Engineer: The target is a helix-turn-helix protein from Bacillota.

Target sequence: MNTKKLKSLRVLNGLTQEKLAEMSKMSTKTYNRKELGLIPFTNEEILTLSTILNLDINLVNEIFFDNHITKCINNTNSFQTSCINS

Starting minibinder sequence: SAAKRRALKNFVEFLREMVEKFAPPSKKAEYRALLDSLDKRISNAKTEAELIVVAQKLLDLFNKLQ

Analyst: The structures and binding outcomes here are all computed predictions, not measurements.

Engineer: What's the likely effect of L59F, in the binder's third helix?

Analyst: Likely a loss in binding against the starting design, our baseline. Leu59 rests against the target's Ile57 and Ile69, and the variant has no reliable placement. A rigid ring may fit these aliphatic side chains less well than leucine.

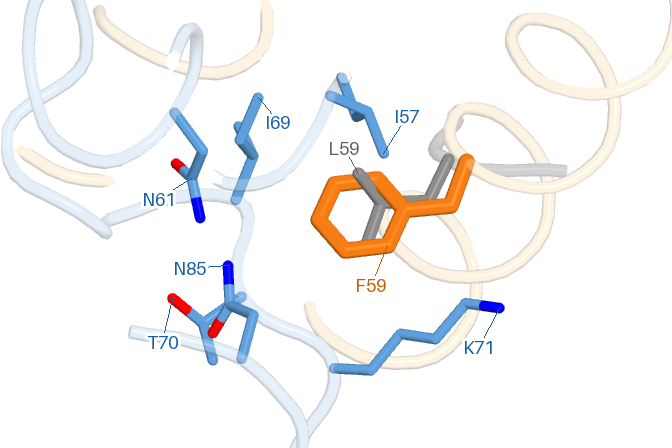
L59F is shown near target Ile57, Ile69 and Lys71, with the old side chain gray, the new one orange and target residues blue. Each close-up shows one of several predicted models, with close polar atoms joined by dashes; a bond that most other predictions lack is treated as absent in the text.

Engineer: Should F62N, further along that helix, be avoided?

Analyst: Yes, predicted binding drops. Phe62 covers the target's Ile57. Where asparagine would sit is uncertain, but a small polar amide probably cannot replace that hydrophobic cover.

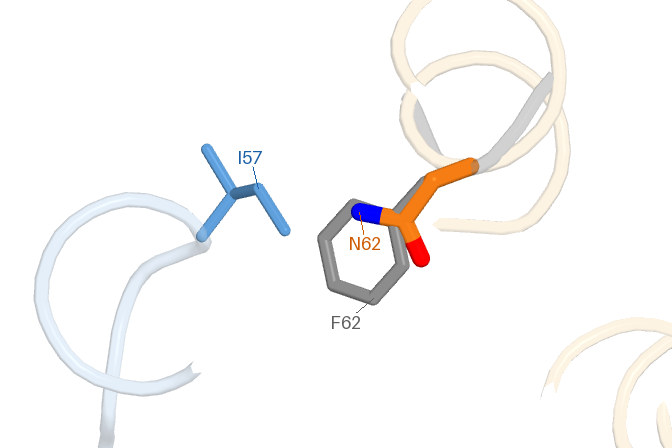
F62N is shown beside target Ile57, with the variant laid onto the earlier design's pose.

Engineer: Does A7L, in the first helix, make the binder hold the target more tightly than the baseline does?

Analyst: No, less tightly, by prediction. Ala7 lies against the target's His68. The leucine variant has no dependable pose, so contacts don't explain the loss.

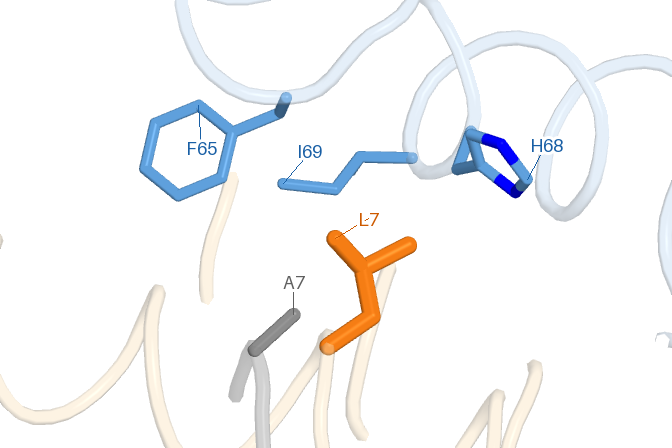
A7L is shown with target Phe65, His68 and Ile69.

Engineer: Identify the impact of F14T on binding strength.

Analyst: Computed binding strength decreases. From the first helix, Phe14 reaches the target's Asn43, Ile46, Leu47 and Phe65. Threonine's position is unresolved, but it is probably too small to span this largely hydrophobic patch.

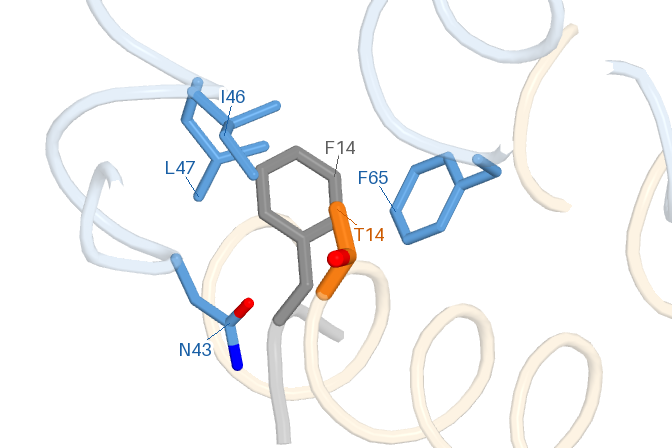
F14T is shown among target Asn43, Ile46, Leu47 and Phe65.

Engineer: Would the V53K variant bind weaker than the baseline, or stronger?

Analyst: Weaker, the prediction suggests. Val53, in the third helix, meets the target's Ile84. The variant can't be placed with confidence, though a charged side chain may be a poor partner for isoleucine.

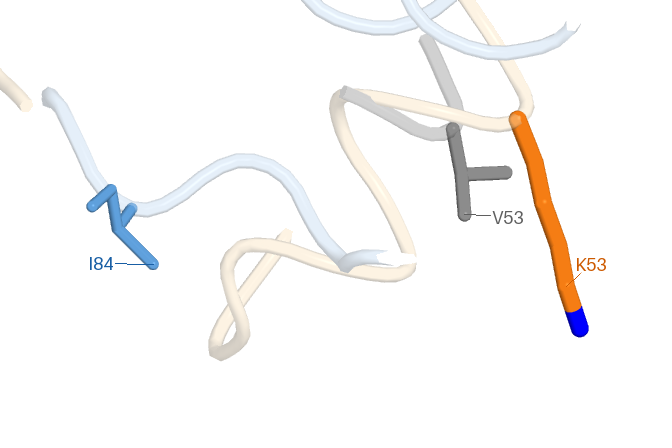
V53K is shown next to target Ile84.

Engineer: Could you assess whether A7D makes a better or a worse binder?

Analyst: A worse binder, as modelled. Aspartate puts a charge where Ala7's methyl group meets the target's His68, and it favors helices less than alanine does. Either could matter, but there is no trustworthy pose to judge from.

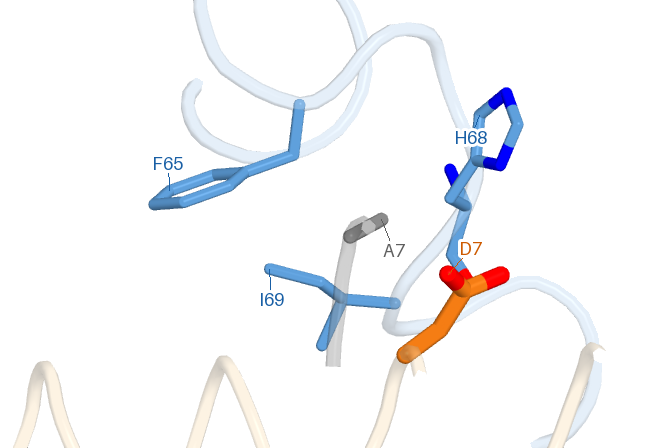
A7D is shown with target Phe65, His68 and Ile69.

Engineer: What's the likely effect of A49L and I52Y together, both in the third helix?

Analyst: A predicted loss in binding. Ala49 only grazes the target's Ile84, while Ile52 nestles against the target's Lys71, Ile73 and Ile84. Added bulk may crowd this region, but the variant's placement is uncertain, and neither substitution can be blamed alone.

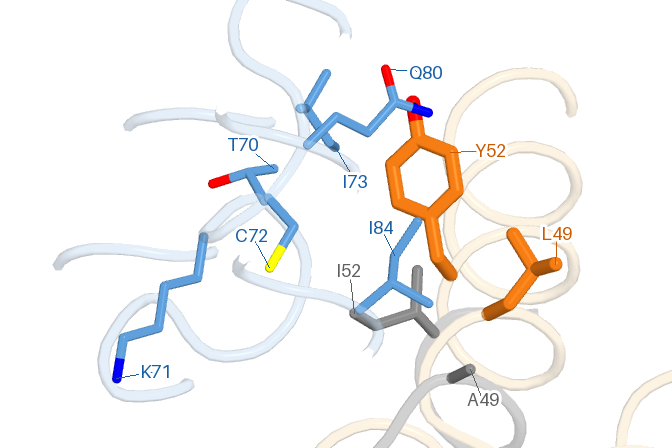
A49L and I52Y are shown near target Lys71, Ile73 and Ile84.

Engineer: Should F11M be avoided?

Analyst: Yes, binding is expected to drop. Phe11, in the first helix, sits among the target's Ile57, Phe65 and Ile69. Methionine's contacts are unclear. It is hydrophobic too, so the ring's shape may be what matters.

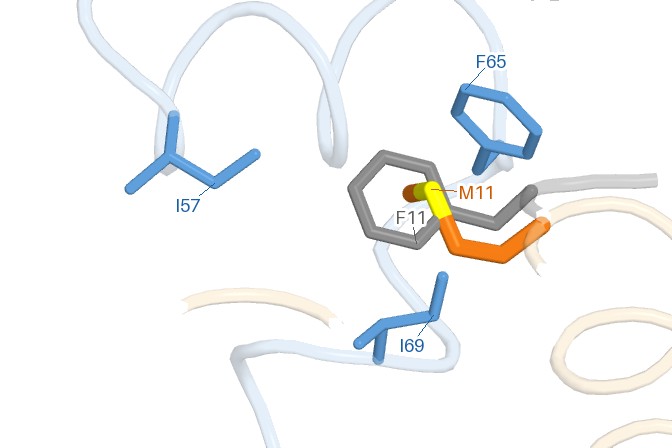
F11M is shown among target Ile57, Phe65 and Ile69.

Engineer: Does the F11Y variant bind more tightly than the baseline?

Analyst: No, less tightly in the prediction, with no settled pose. Tyrosine keeps the ring but adds a hydroxyl, which may be costly to bury among those same nonpolar target residues.

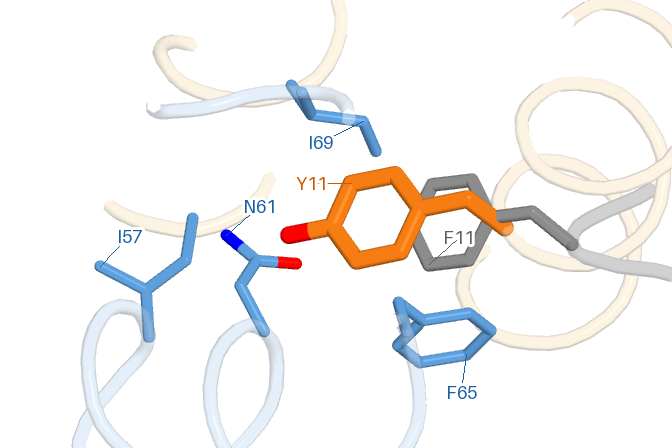
F11Y is shown with target Ile57, Asn61, Phe65 and Ile69.

Engineer: What impact does E13R have on binding strength?

Analyst: Predicted strength decreases. Glu13, in the first helix, only brushes the target's Asn43, and the arginine variant lacks a reliable placement. The substitution reverses a charge, but the contacts don't explain the loss.

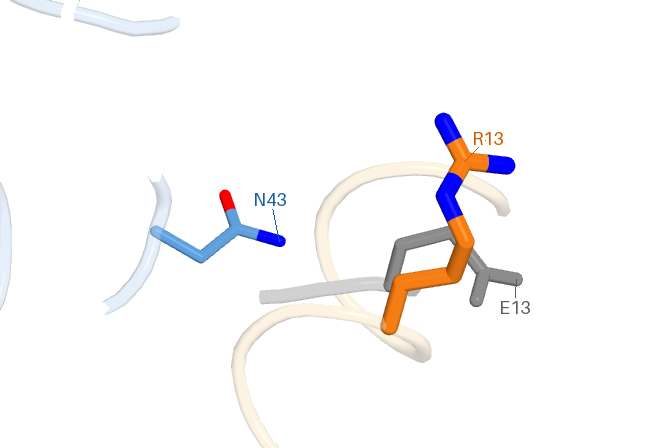
E13R is shown beside target Asn43.

Engineer: Would I52D make binding weaker or stronger?

Analyst: Weaker, as computed. Ile52 offers a nonpolar surface to the target's Lys71, Ile73 and Ile84. Aspartate's position is uncertain, but a charge beside the isoleucines plausibly costs more than any attraction to the lysine returns.

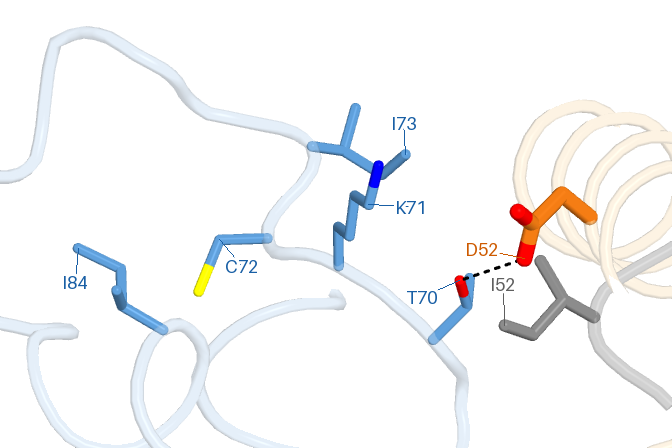
I52D is shown near target Lys71, Ile73 and Ile84.

Engineer: Does A7I turn this into a better or a worse binder?

Analyst: A worse one, by prediction. Whether isoleucine keeps Ala7's contact with the target's His68 is unresolved. Beta-branched residues suit helices less than alanine does, but that wouldn't explain leucine's loss, so the cause stays open.

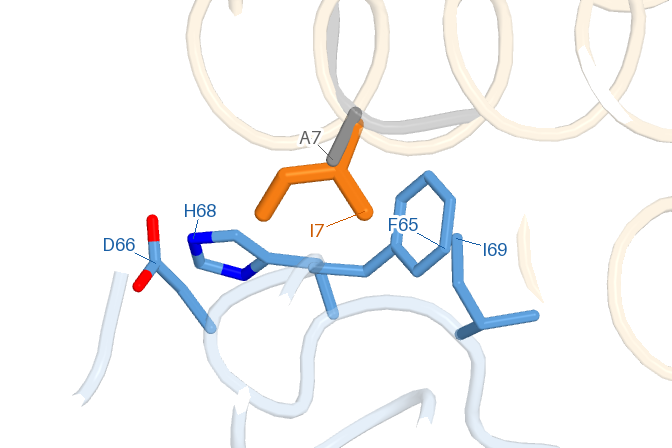
A7I is shown near target Phe65, Asp66, His68 and Ile69, with the variant laid onto the earlier design's pose.

Engineer: What's the likely effect of L8Y?

Analyst: No real change in predicted binding. Like Leu8 in the first helix, Tyr8 touches the target's Ile69, and it adds a hydrogen bond to the backbone of target Thr70. The binder's Lys4 and Glu48 also hydrogen-bond to Thr70, and its Lys21 leans on target Glu44, but its Leu59 loses Ile69. The extra bonds may merely replace bonds to water. The starting design remains the baseline.

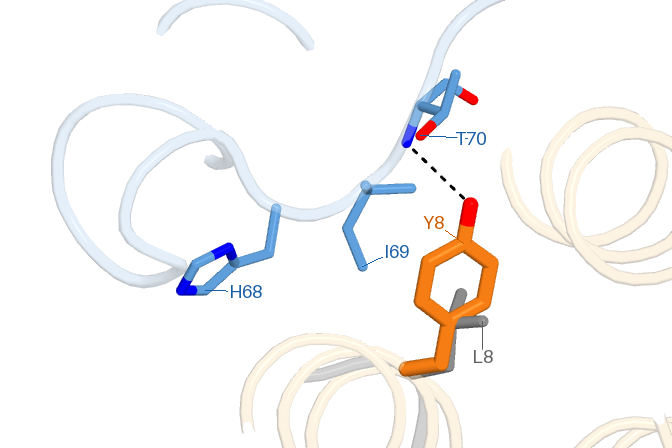
L8Y is shown with target His68, Ile69 and Thr70.

Engineer: Should F22L be avoided?

Analyst: No, it boosts predicted binding greatly, and the variant becomes the baseline. Phe22, in the first helix, presses against the target's Leu47, whereas Leu22 just skims it. Meanwhile, binder Glu17 gains contact with target Glu44, and binder Leu59 with target Lys71. The smaller side chain may let the helices settle better, though the contacts alone don't explain so large a gain.

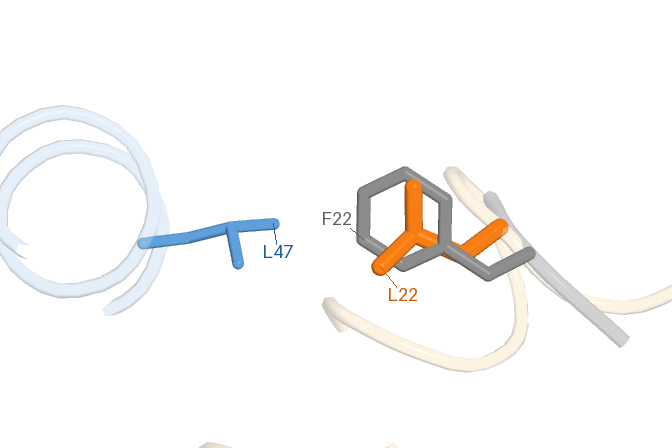
F22L is shown beside target Leu47.

Engineer: Does adding K4Y give tighter binding than this baseline?

Analyst: No, modelled binding is less tight, so Lys4 stays. Early in the first helix, it lightly touches the target's His68, Thr70 and Cys72, while Tyr4 lies against His68 and Lys71. Binder Glu48 gains a salt bridge to Lys71 and binder Leu59 meets Thr70, but binder Ile52 loses the target's Lys71, Ile73 and Ile84. That lost packing probably outweighs the gains.

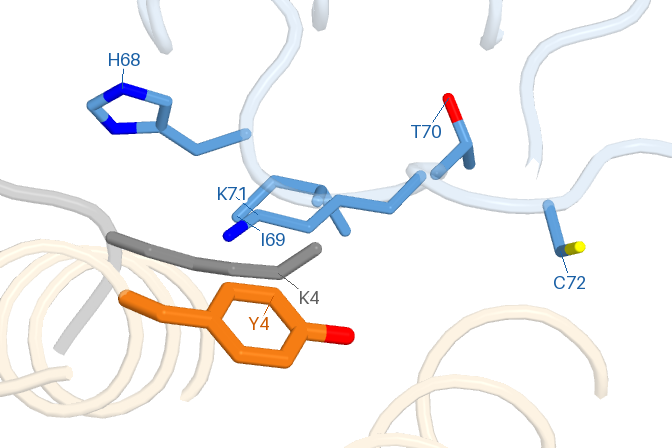
K4Y is shown near target His68, Thr70, Lys71 and Cys72.

Engineer: Identify the impact of E17V on binding strength.

Analyst: Predicted strength increases. Glu17, in the first helix, contacts the target's Asn43 and Glu44, bringing negative charges close together. Valine keeps both contacts without the charge, which probably relieves repulsion. E17V joins F22L in the baseline.

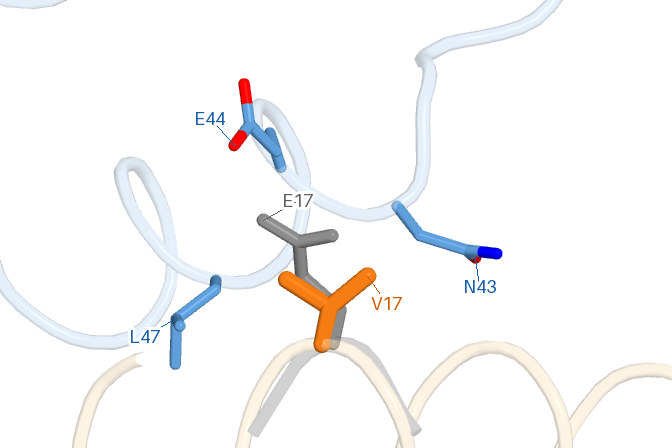
E17V is shown with target Asn43, Glu44 and Leu47.

Engineer: Would a variant with both A7W and I52A bind weaker than the baseline, or stronger?

Analyst: Stronger, by prediction, and both are carried forward. Where Ala7 meets only the target's His68, Trp7 spreads over Phe65, Asp66 and His68 and hydrogen-bonds to the histidine. Ile52 contacts the target's Lys71, Cys72 and Ile73, whereas Ala52 contacts Lys71, Ile73 and Ile84. Binder Lys4 also gains a hydrogen bond to the backbone of target Thr70, and binder Phe62 reaches target Val60.

The indole's broad face and hydrogen-bond donor may suit this partly polar surface, and alanine may allow a closer approach, but this round can't separate their effects.

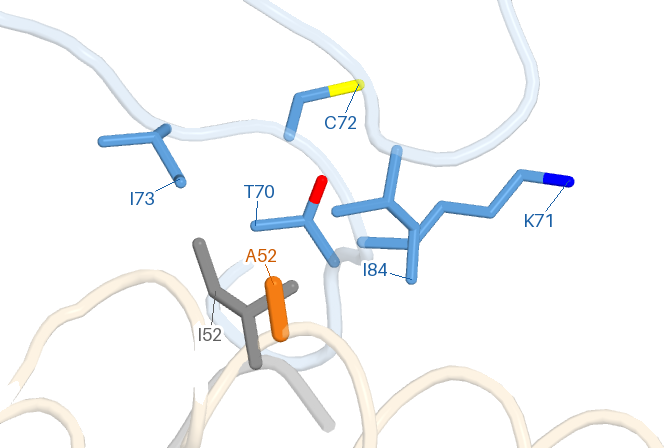
I52A is shown near target Lys71, Cys72, Ile73 and Ile84.

Engineer: Could you assess whether E13K makes a better or a worse binder?

Analyst: Neither; predicted binding stays comparable, and the baseline keeps Glu13. Both side chains make only glancing contact with the target's Asn43. Arginine's loss comes on a different baseline, so these rounds give no general rule about charge here.

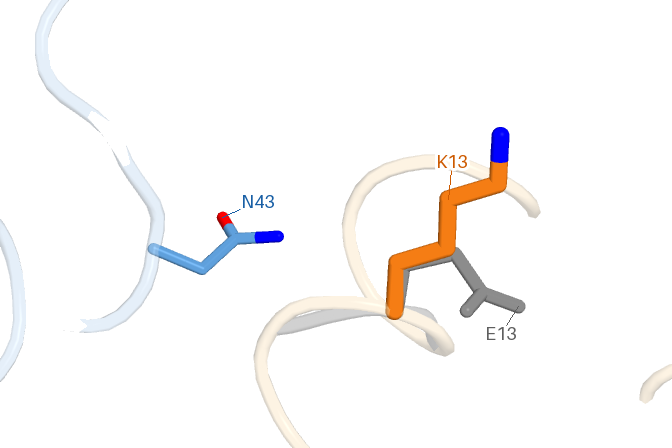
E13K is shown beside target Asn43.

Engineer: What's the likely effect of K21E?

Analyst: Likely no real change in computed binding, so Lys21 stays. Either residue rests on the target's Leu47 from the first helix. Lys21's salt bridge to target Glu44 in the starting design is already absent from this baseline, which may be why reversing the charge is tolerated. Binder Glu48 and Ala52 lose target Ile73, and binder Val53 loses target Ile84, without evident cost.

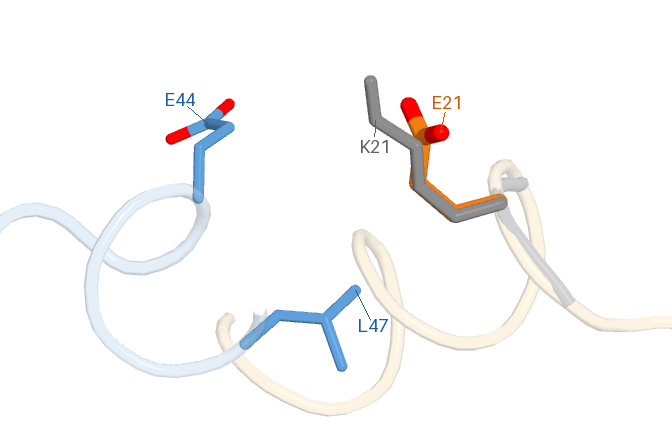
K21E is shown with target Glu44 and Leu47.

Engineer: Which design is best overall?

Analyst: The one carrying A7W, E17V, F22L and I52A. It is predicted to bind far better than the start, with a confidently modelled interface.

Final sequence: SAAKRRWLKNFVEFLRVMVEKLAPPSKKAEYRALLDSLDKRISNAKTEAELAVVAQKLLDLFNKLQ

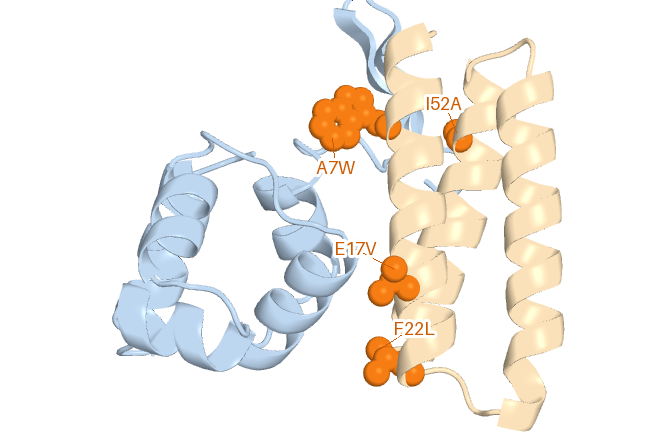
The whole final complex is shown with the target pale blue, the binder pale orange and the side chains changed by A7W, E17V, F22L and I52A as orange spheres.

Engineer: What does this target want from a binder?

Analyst: The predictions favor a hydrophobic face built from the first and third helices. The binder's Phe11, Leu59 and Phe62 gather around target Ile57, with Phe11 also reaching Phe65 and Ile69. Binder Phe14 spans the target's Ile46, Leu47 and Phe65, and binder Val53 meets target Ile84.

They also favor leucine over phenylalanine at binder position 22, uncharged valine at 17 beside target Glu44, and tryptophan at 7 paired with alanine at 52. Binder Lys4 supplies hydrogen bonds to the target's backbone. Tyrosine at 8, lysine at 13 and glutamate at 21 appear tolerated without benefit.

On the baselines where they are tried, the predictions disfavor polar or charged replacements at 14, 52, 53 and 62, methionine or tyrosine at 11, and phenylalanine at 59. They also argue against leucine, isoleucine or aspartate at 7, tyrosine at 4, arginine at 13, and the bulkier pairing of leucine at 49 with tyrosine at 52.